The target is a KTSC domain-containing protein from Sphingosinithalassobacter. Its site combines one face of a helix, the loop near the N-terminus and a hydrophobic patch on the neighbouring strands.

Target sequence: MGRLKMPLSLSDIRNVTFYKRIDPQAELLCCEVEMRGRRYFFHERSQIWSRLIRQLETLPGFRRDWRALLAKARGAGRRMVAFERSA

The binder is a 123-residue nanobody, which starts as: QVQLVESGGGLAKPGGSLRLSCVATGTILSLYSAGWYRQAPGKDRELVAEIFIGGATYYADSVKGRFTISRDDAKNAVYLQMSDLKSEDTAVYYCNIARIELGGAFGDDDEYWGQGTRVTVSS

Here is the predicted structure of the unmutated complex.
């Protein structure tokens, strides 16, 4: 019994945030997408990762330097907001 | 029952041009992003160009400025105009349509491939 699937819709995206999940042996690059009041989570080992990133990078105002910015990020959780739709 | 039929491949000389076409049946192309991939003998398949639902495009660095992807949703077709062809462009070219589906624990692909059309560039 699963939820109905729906397509990723770029026009509905409100926020795209990258972060690294911290663990003792390895870091895993992750992406959180906020769409229609819900949050969707992705990680770099997913088969859709490359296609997801290519699509997200087409958003107007998306921070294409997000990898470099995330690498420099400090603080708890080490997060980088790559896209946020204004009000 | 979704089918993608590529055409337009063949033999070209360096510096020449070819136009690849891909016609979709069994679905509505405008619901998908579309793209062209290529695979040279002994190599992994690589993305060449992609055109998204909104019309934004992506190109591999090796083809920027030489190849142009386009779509005609009324004809349910995707095209790749290839200009200034080089021997390293020799490959089987595959049409692809896809969209990312949300739901369940992970994102997923709804994806279809054509059977390929061969492009050979030789002097």
């Amino acid at each position: 019994m699963g939820r109905l699937k729906m397509p990723l819709s770029l026009s509905d995206i409100r926020n795209v945030t990258f972060y690294k999940r911290i663990d003792p042996q390895a870091e895993l690059l992750c992406c959180e997408v906020e769409m229609r009041g819900r949050r969707y989570f992705f990680h770099e080992r997913s088969q859709i990762w490359s296609r997801l990133i290519r699509q997200l990078e087409t958003l107007p105002g998306f921070r294409r330097d997000w990898r470099a910015l995330l690498a420099k990020a400090r603080g708890a959780g080490r997060r980088m907001v790559a896209f946020e739709r204004s009000a | 029952q979704v089918q993608l039929v590529e055409s337009g491949g063949g033999l070209a000389k360096p510096g020449g041009s070819l136009r690849l076409s891909c016609v979709a049946t069994g679905t509505i192309l405008s619901l998908y992003s579309a793209g062209w991939y290529r695979q040279a003998p002994g190599k992994d398949r690589e993305l060449v160009a992609e055109i998204f639902i909104g019309g934004a495009t992506y190109y591999a660095d090796s083809v920027k400025g030489r190849f142009t992807i386009s779509r005609d949703d009324a004809k349910n077709a995707v095209y790749l105009q290839m200009s200034d062809l080089k021997s390293e462009d020799t490959a089987v070219y595959y049409c692809n349509i896809a969209r990312i589906e949300l739901g369940g624990a992970f994102g997923d692909d709804d994806e279809y491939w054509g059977q390929g059309t061969r492009v050979t560039v030789s002097s």

Numbering runs sequentially along each chain and follows no antibody scheme. Every structure and binding outcome here comes from computation, not measurement.

At the start, the nanobody's CDR2 lies against the target helix around R54, Q55 and T58. CDR3 covers target R51, pairs with the loop backbone at M6 and L8, and reaches the strands. Each mutant is made from the best design so far, the template, and judged against it.

We begin with L102->Y in CDR3. The leucine hydrogen-bonds backbone to backbone with target M6 and nestles among M6, L8, M35, Y40 and F42. If you make this mutation, predicted binding drops sharply. No reliable pose emerges, so one can only suspect that the ring is awkward in this patch. Leucine stays.

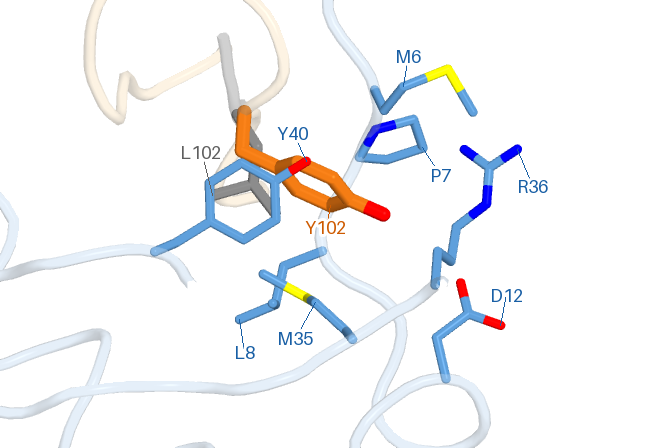
L102->Y, with the old side chain gray, the new one orange, and target residues including M6, L8, M35 and Y40 blue. Each close-up shows one of several predicted models, with close polar atoms joined by dashes; only those that persist from model to model count as bonds in the text.

Y58->N replaces a CDR2 tyrosine that rests against target R54. This variant is predicted to bind worse and is dropped. Its placement is uncertain, but a short amide probably cannot cover the arginine as a broad ring does.

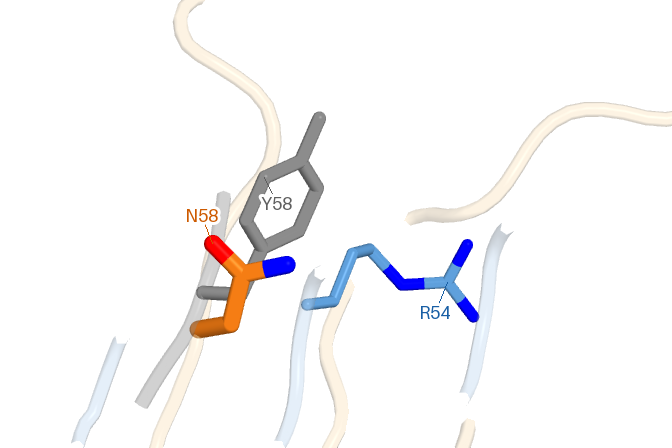
Y58->N beside target R54.

A98->Y enlarges a CDR3 alanine that touches target R51. What happens to predicted binding is that it goes up, and this becomes the template. The tyrosine lies against R51 and hydrogen-bonds to target Q55. Nearby, binder S33 gains a hydrogen bond to Q55 and binder N96 one to R51, while binder E50 loses its salt bridge to R51. The ring seems to fill space over the helix and help organize its polar neighbours.

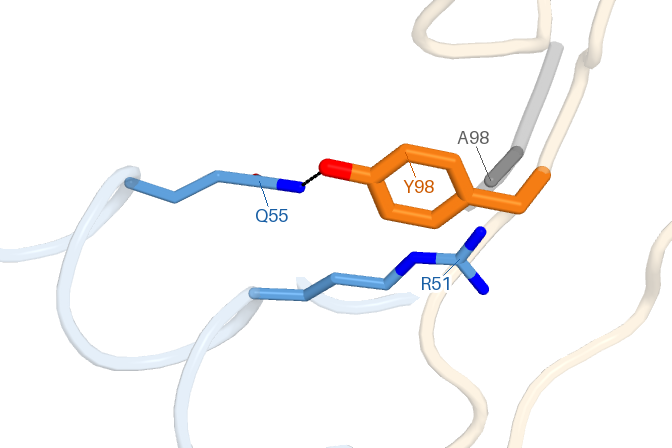
A98->Y with target R51 and Q55.

L102->Y returns, now alongside Y98. Here the leucine bonds to the target's M6 backbone and contacts L8, M35, Y40 and F42. Introducing the tyrosine lowers modelled binding, so it is left out. It keeps the backbone bond and picks up target M6 and P7 but loses F42, which suggests that the ring sits toward the loop and fits the patch less well.

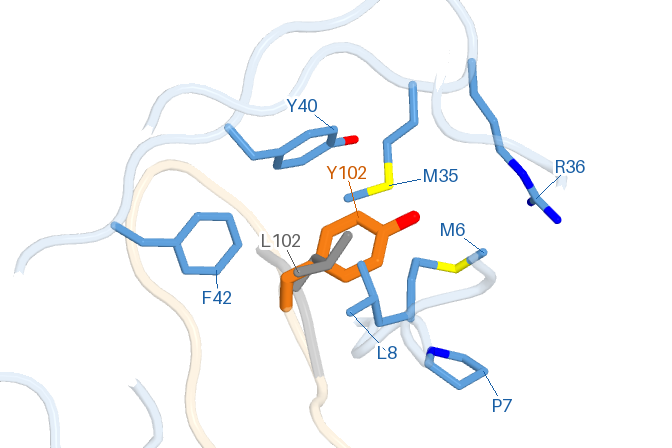
L102->Y among target M6, P7, L8, M35, Y40 and F42.

E50->W and G103->F come together. E50, in CDR2, forms a salt bridge with target R54, while G103, in CDR3, only grazes target R3, L4 and Y40. If you make both, computed binding falls steeply, and the template stands. There is no trustworthy pose to inspect. The lost charge pair, the added bulk or a stiffer loop could each be responsible.

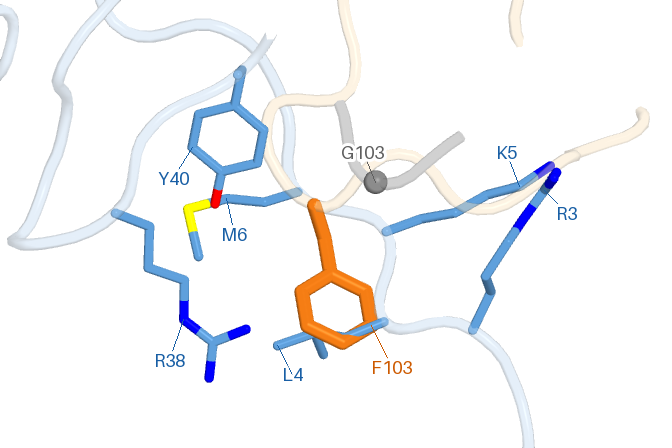
G103->F, laid onto the template's pose, near target R3, L4, K5 and Y40.

The next mutant pairs Y98->Q with G104->S. Y98 covers target R51 and bonds to Q55, whereas G104 in CDR3 makes no lasting contact. This variant is one to discard, with far worse predicted binding. It finds no well-defined pose. Losing the ring is the natural suspect, though the pair alone cannot establish that.

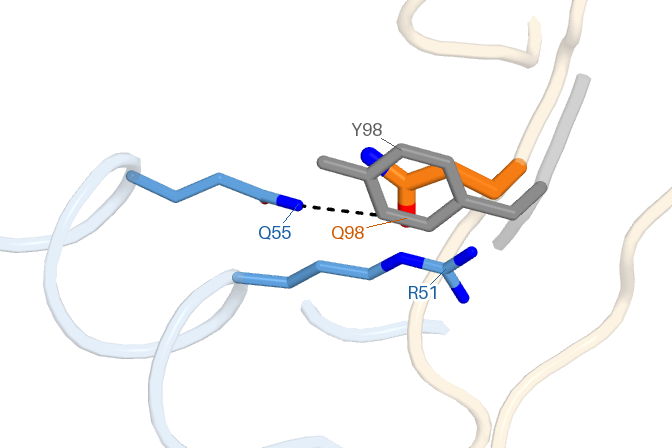
Y98->Q with target R51 and Q55.

F52->M changes a CDR2 ring lying across target R54, Q55 and T58, and comes with G104->D at that same free glycine. What happens to modelled binding is very little, and neither is adopted. Methionine reaches the same helix residues, the aspartate finds no steady partner, and framework L47 loses touch with target R54. A flexible hydrophobic chain can apparently stand in for the ring, unless the two mutations offset each other.

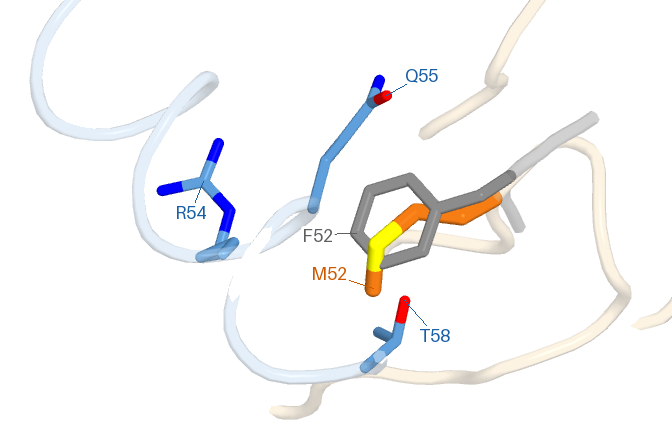
F52->M against target R54, Q55 and T58.

Y98->Q is then made alone, removing the tyrosine that meets target R51 and Q55. Introducing it greatly lowers predicted binding, so Y98 stays. Again the pose is unresolved. This mutation is therefore enough to do the damage without G104->S, and hydrogen-bonding capacity seems a poor substitute for the ring.

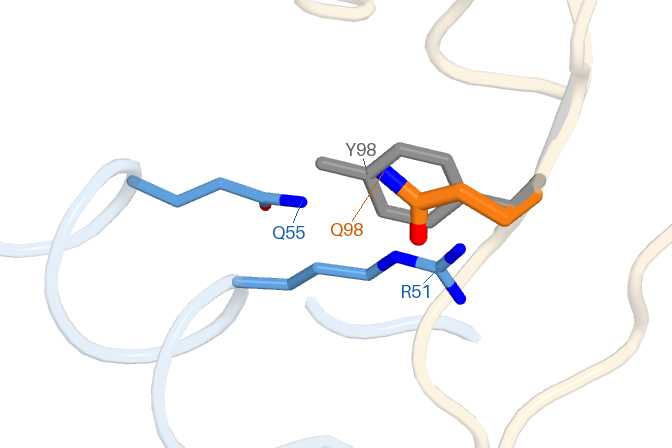
Y98->Q on its own, beside target R51 and Q55.

F106->D puts a charge where a CDR3 phenylalanine leans on target F41 and H43. If you make this swap, expected binding stays about level, and the template keeps F106. The aspartate contacts and hydrogen-bonds to H43, and adds a backbone hydrogen bond with target S46. Polar contacts plausibly make up for the lost aromatic packing.

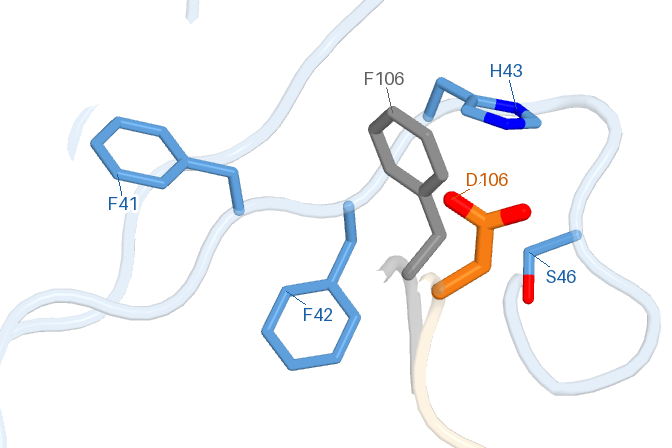
F106->D near target F41, F42, H43 and S46.

Y98->N puts a shorter amide in place of the ring over target R51 and Q55. This variant is set aside, as it is predicted to bind worse. Asparagine still touches R51 but makes no bond to Q55, and the hydrogen bonds from binder S33 and N96 disappear too. That fits the idea that tyrosine supports the surrounding network.

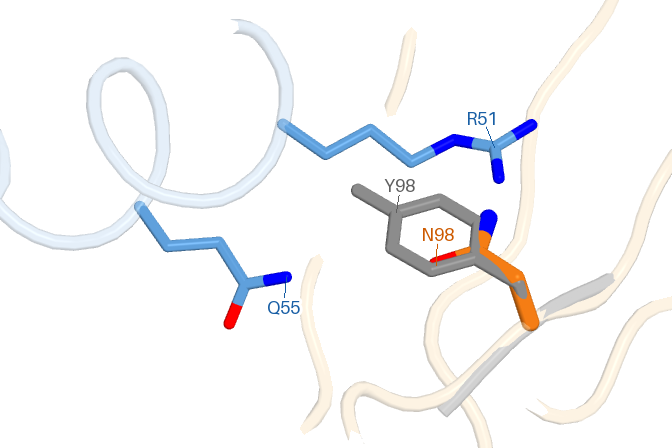
Y98->N with target R51 and Q55.

Y98->E exchanges the same tyrosine, with its hold on target R51 and Q55, for an acid. What happens to computed binding is a large fall, and the template is unchanged. No dependable pose appears, despite the chance of pairing with R51. Since glutamine fares similarly, the missing ring probably matters more than charge. The contacts do not explain why asparagine costs less.

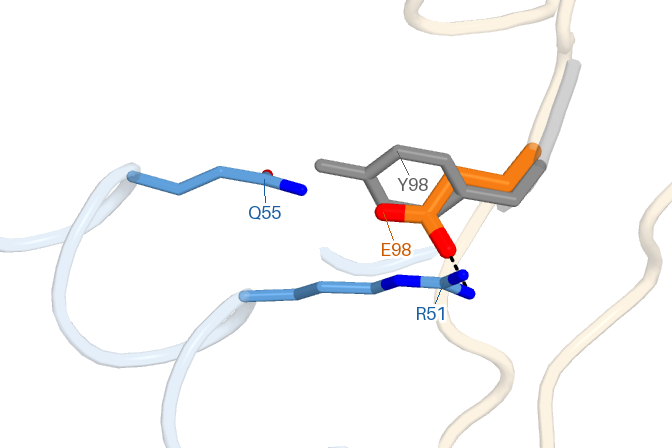
Y98->E beside target R51 and Q55.

Y58->F removes the hydroxyl from the ring on target R54, while Y98->A restores alanine in place of the tyrosine on R51 and Q55. Introducing both lowers predicted binding, so neither is kept. F58 still meets R54, and A98 touches R51. Binder E50 regains its bridge to R51, but the hydrogen bonds from positions 33, 96 and 98 are gone. Undoing the earlier gain could account for this, although Y58->F is never tested alone.

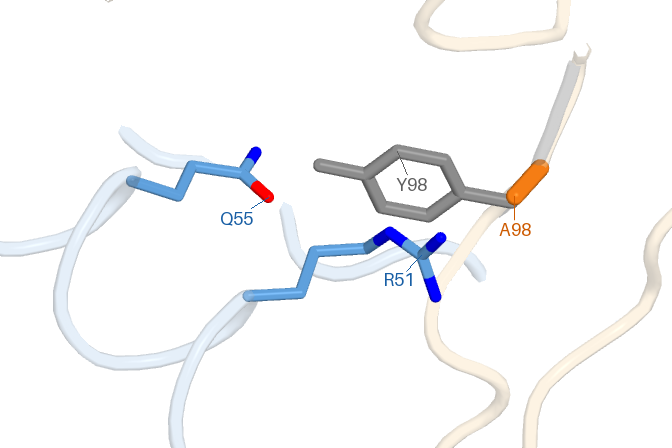
Y98->A with target R51 and Q55.

R99->L and L102->F both lie in CDR3. R99 touches target P7, and L102 bonds to the M6 backbone while sitting among L8, M35, Y40 and F42. If you make the pair, modelled binding goes down, and the template holds. Both new residues keep the same partners, so the contacts offer no explanation. A poorly fitting ring at 102 would agree with the tyrosine mutants, but R99->L may contribute.

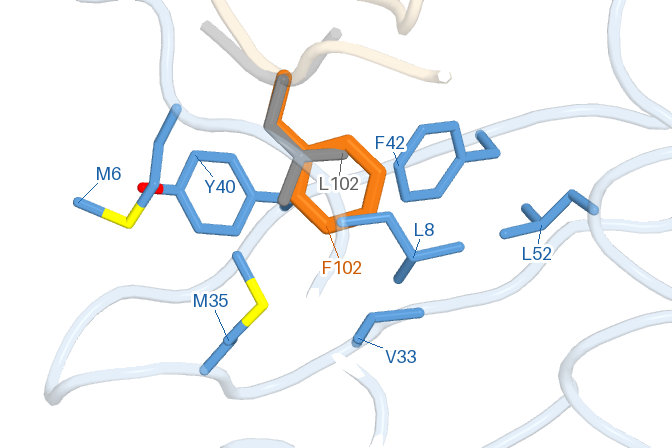
L102->F among target M6, L8, M35, Y40 and F42.

I100->V trims a CDR3 isoleucine that pairs with the backbone of target L8 and packs against L8, R51 and L52. This variant has weaker predicted binding and is dropped. Valine keeps its hold on L8 but no longer reaches R51 or L52, and binder S33 loses its bond to target Q55. The position seems to need enough length to span loop and helix.

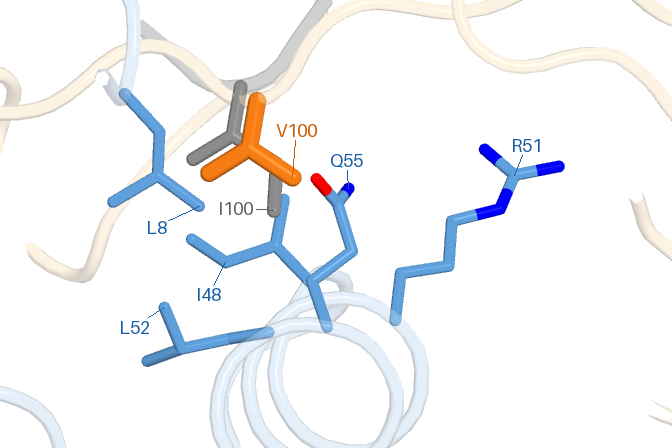
I100->V with target L8, R51, L52 and Q55.

E101->F replaces a CDR3 glutamate that only brushes target K5, M6 and P7. What happens to expected binding is that it rises, making this the new template. The phenylalanine packs properly against that stretch. Proline, methionine and the lysine's aliphatic stem offer a nonpolar surface, which probably suits a ring better than a carboxylate.

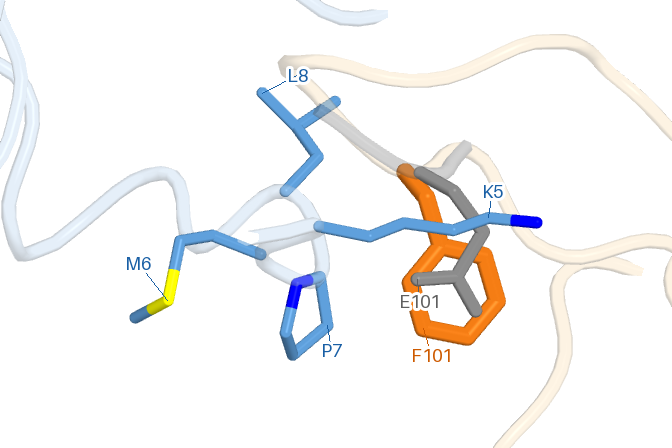
E101->F along target K5, M6, P7 and L8.

L102->M alters the leucine that bonds to target M6 and contacts L8, M35, Y40 and F42. Introducing methionine leaves predicted binding essentially intact, and leucine is retained. The backbone bond survives and packing extends to target M6 and V33, while binder A105 loses a backbone hydrogen bond to target K5. The patch appears to accept a flexible chain more readily than a ring.

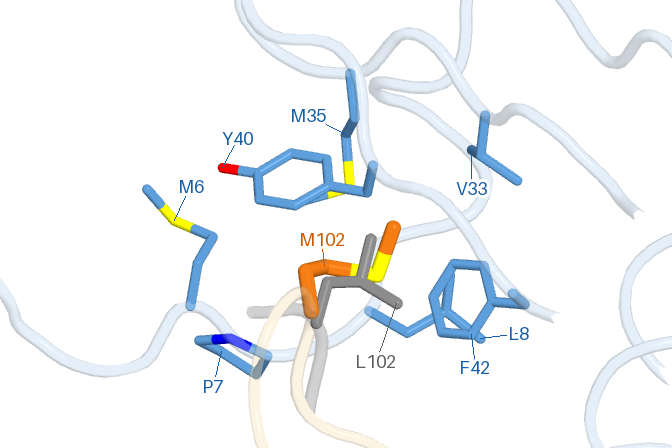
L102->M among target M6, L8, V33, M35, Y40 and F42.

S33->N in CDR1 comes with I100->L. The serine hydrogen-bonds to target Q55, and the isoleucine spans target L8, R51 and L52. If you make both, computed binding goes up, and both are carried forward. N33 holds Q55, although binder Y98 loses its own bond there. L100 keeps the backbone pairing and packing and also reaches target I48. Better helix coverage or a better-placed polar group could explain the gain, but neither mutation is isolated.

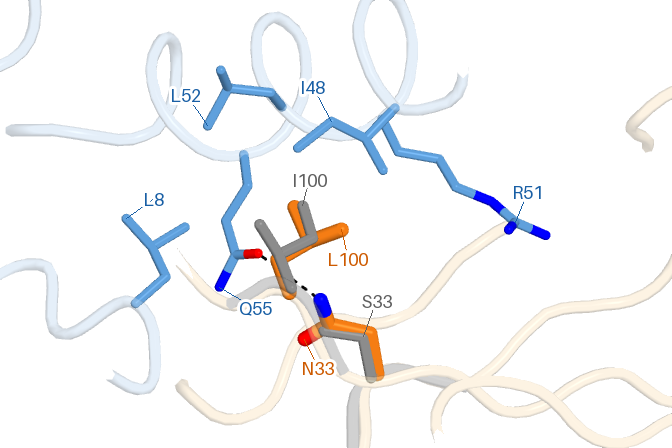
I100->L and S33->N with target L8, I48, R51, L52 and Q55.

That mutant is the best design overall. It carries S33->N, A98->Y, I100->L and E101->F, has a confidently modelled interface, and is predicted to bind far better than the start.

Its sequence is: QVQLVESGGGLAKPGGSLRLSCVATGTILSLYNAGWYRQAPGKDRELVAEIFIGGATYYADSVKGRFTISRDDAKNAVYLQMSDLKSEDTAVYYCNIYRLFLGGAFGDDDEYWGQGTRVTVSS

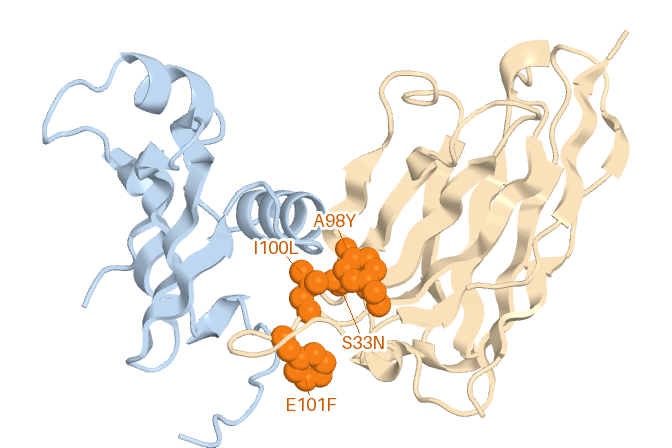
The whole final complex, with the target pale blue, the binder pale orange and side chains that differ from the start as orange spheres.

Along the target helix, the predictions favor broad side chains surrounded by polar partners. Binder Y98 covers target R51, which also takes hydrogen bonds from binder Y37 and N96 and a salt bridge from E111. Target R54 pairs with binder E50 amid L47, F52 and Y58, while binder N33 bonds to target Q55.

Along the target's loop and strands, they favor a hydrophobic CDR3 segment paired with the backbone of M6 and L8. That means an aliphatic residue at 100 long enough to reach the helix, phenylalanine at 101, and leucine or methionine at 102. Binder positions 52, 104 and 106 look more forgiving in the combinations that leave predicted binding level. The changes to avoid are rings at 102, valine at 100, alanine, amides or glutamate at 98, asparagine at 58, and bulky aromatics at 50 and 103 together.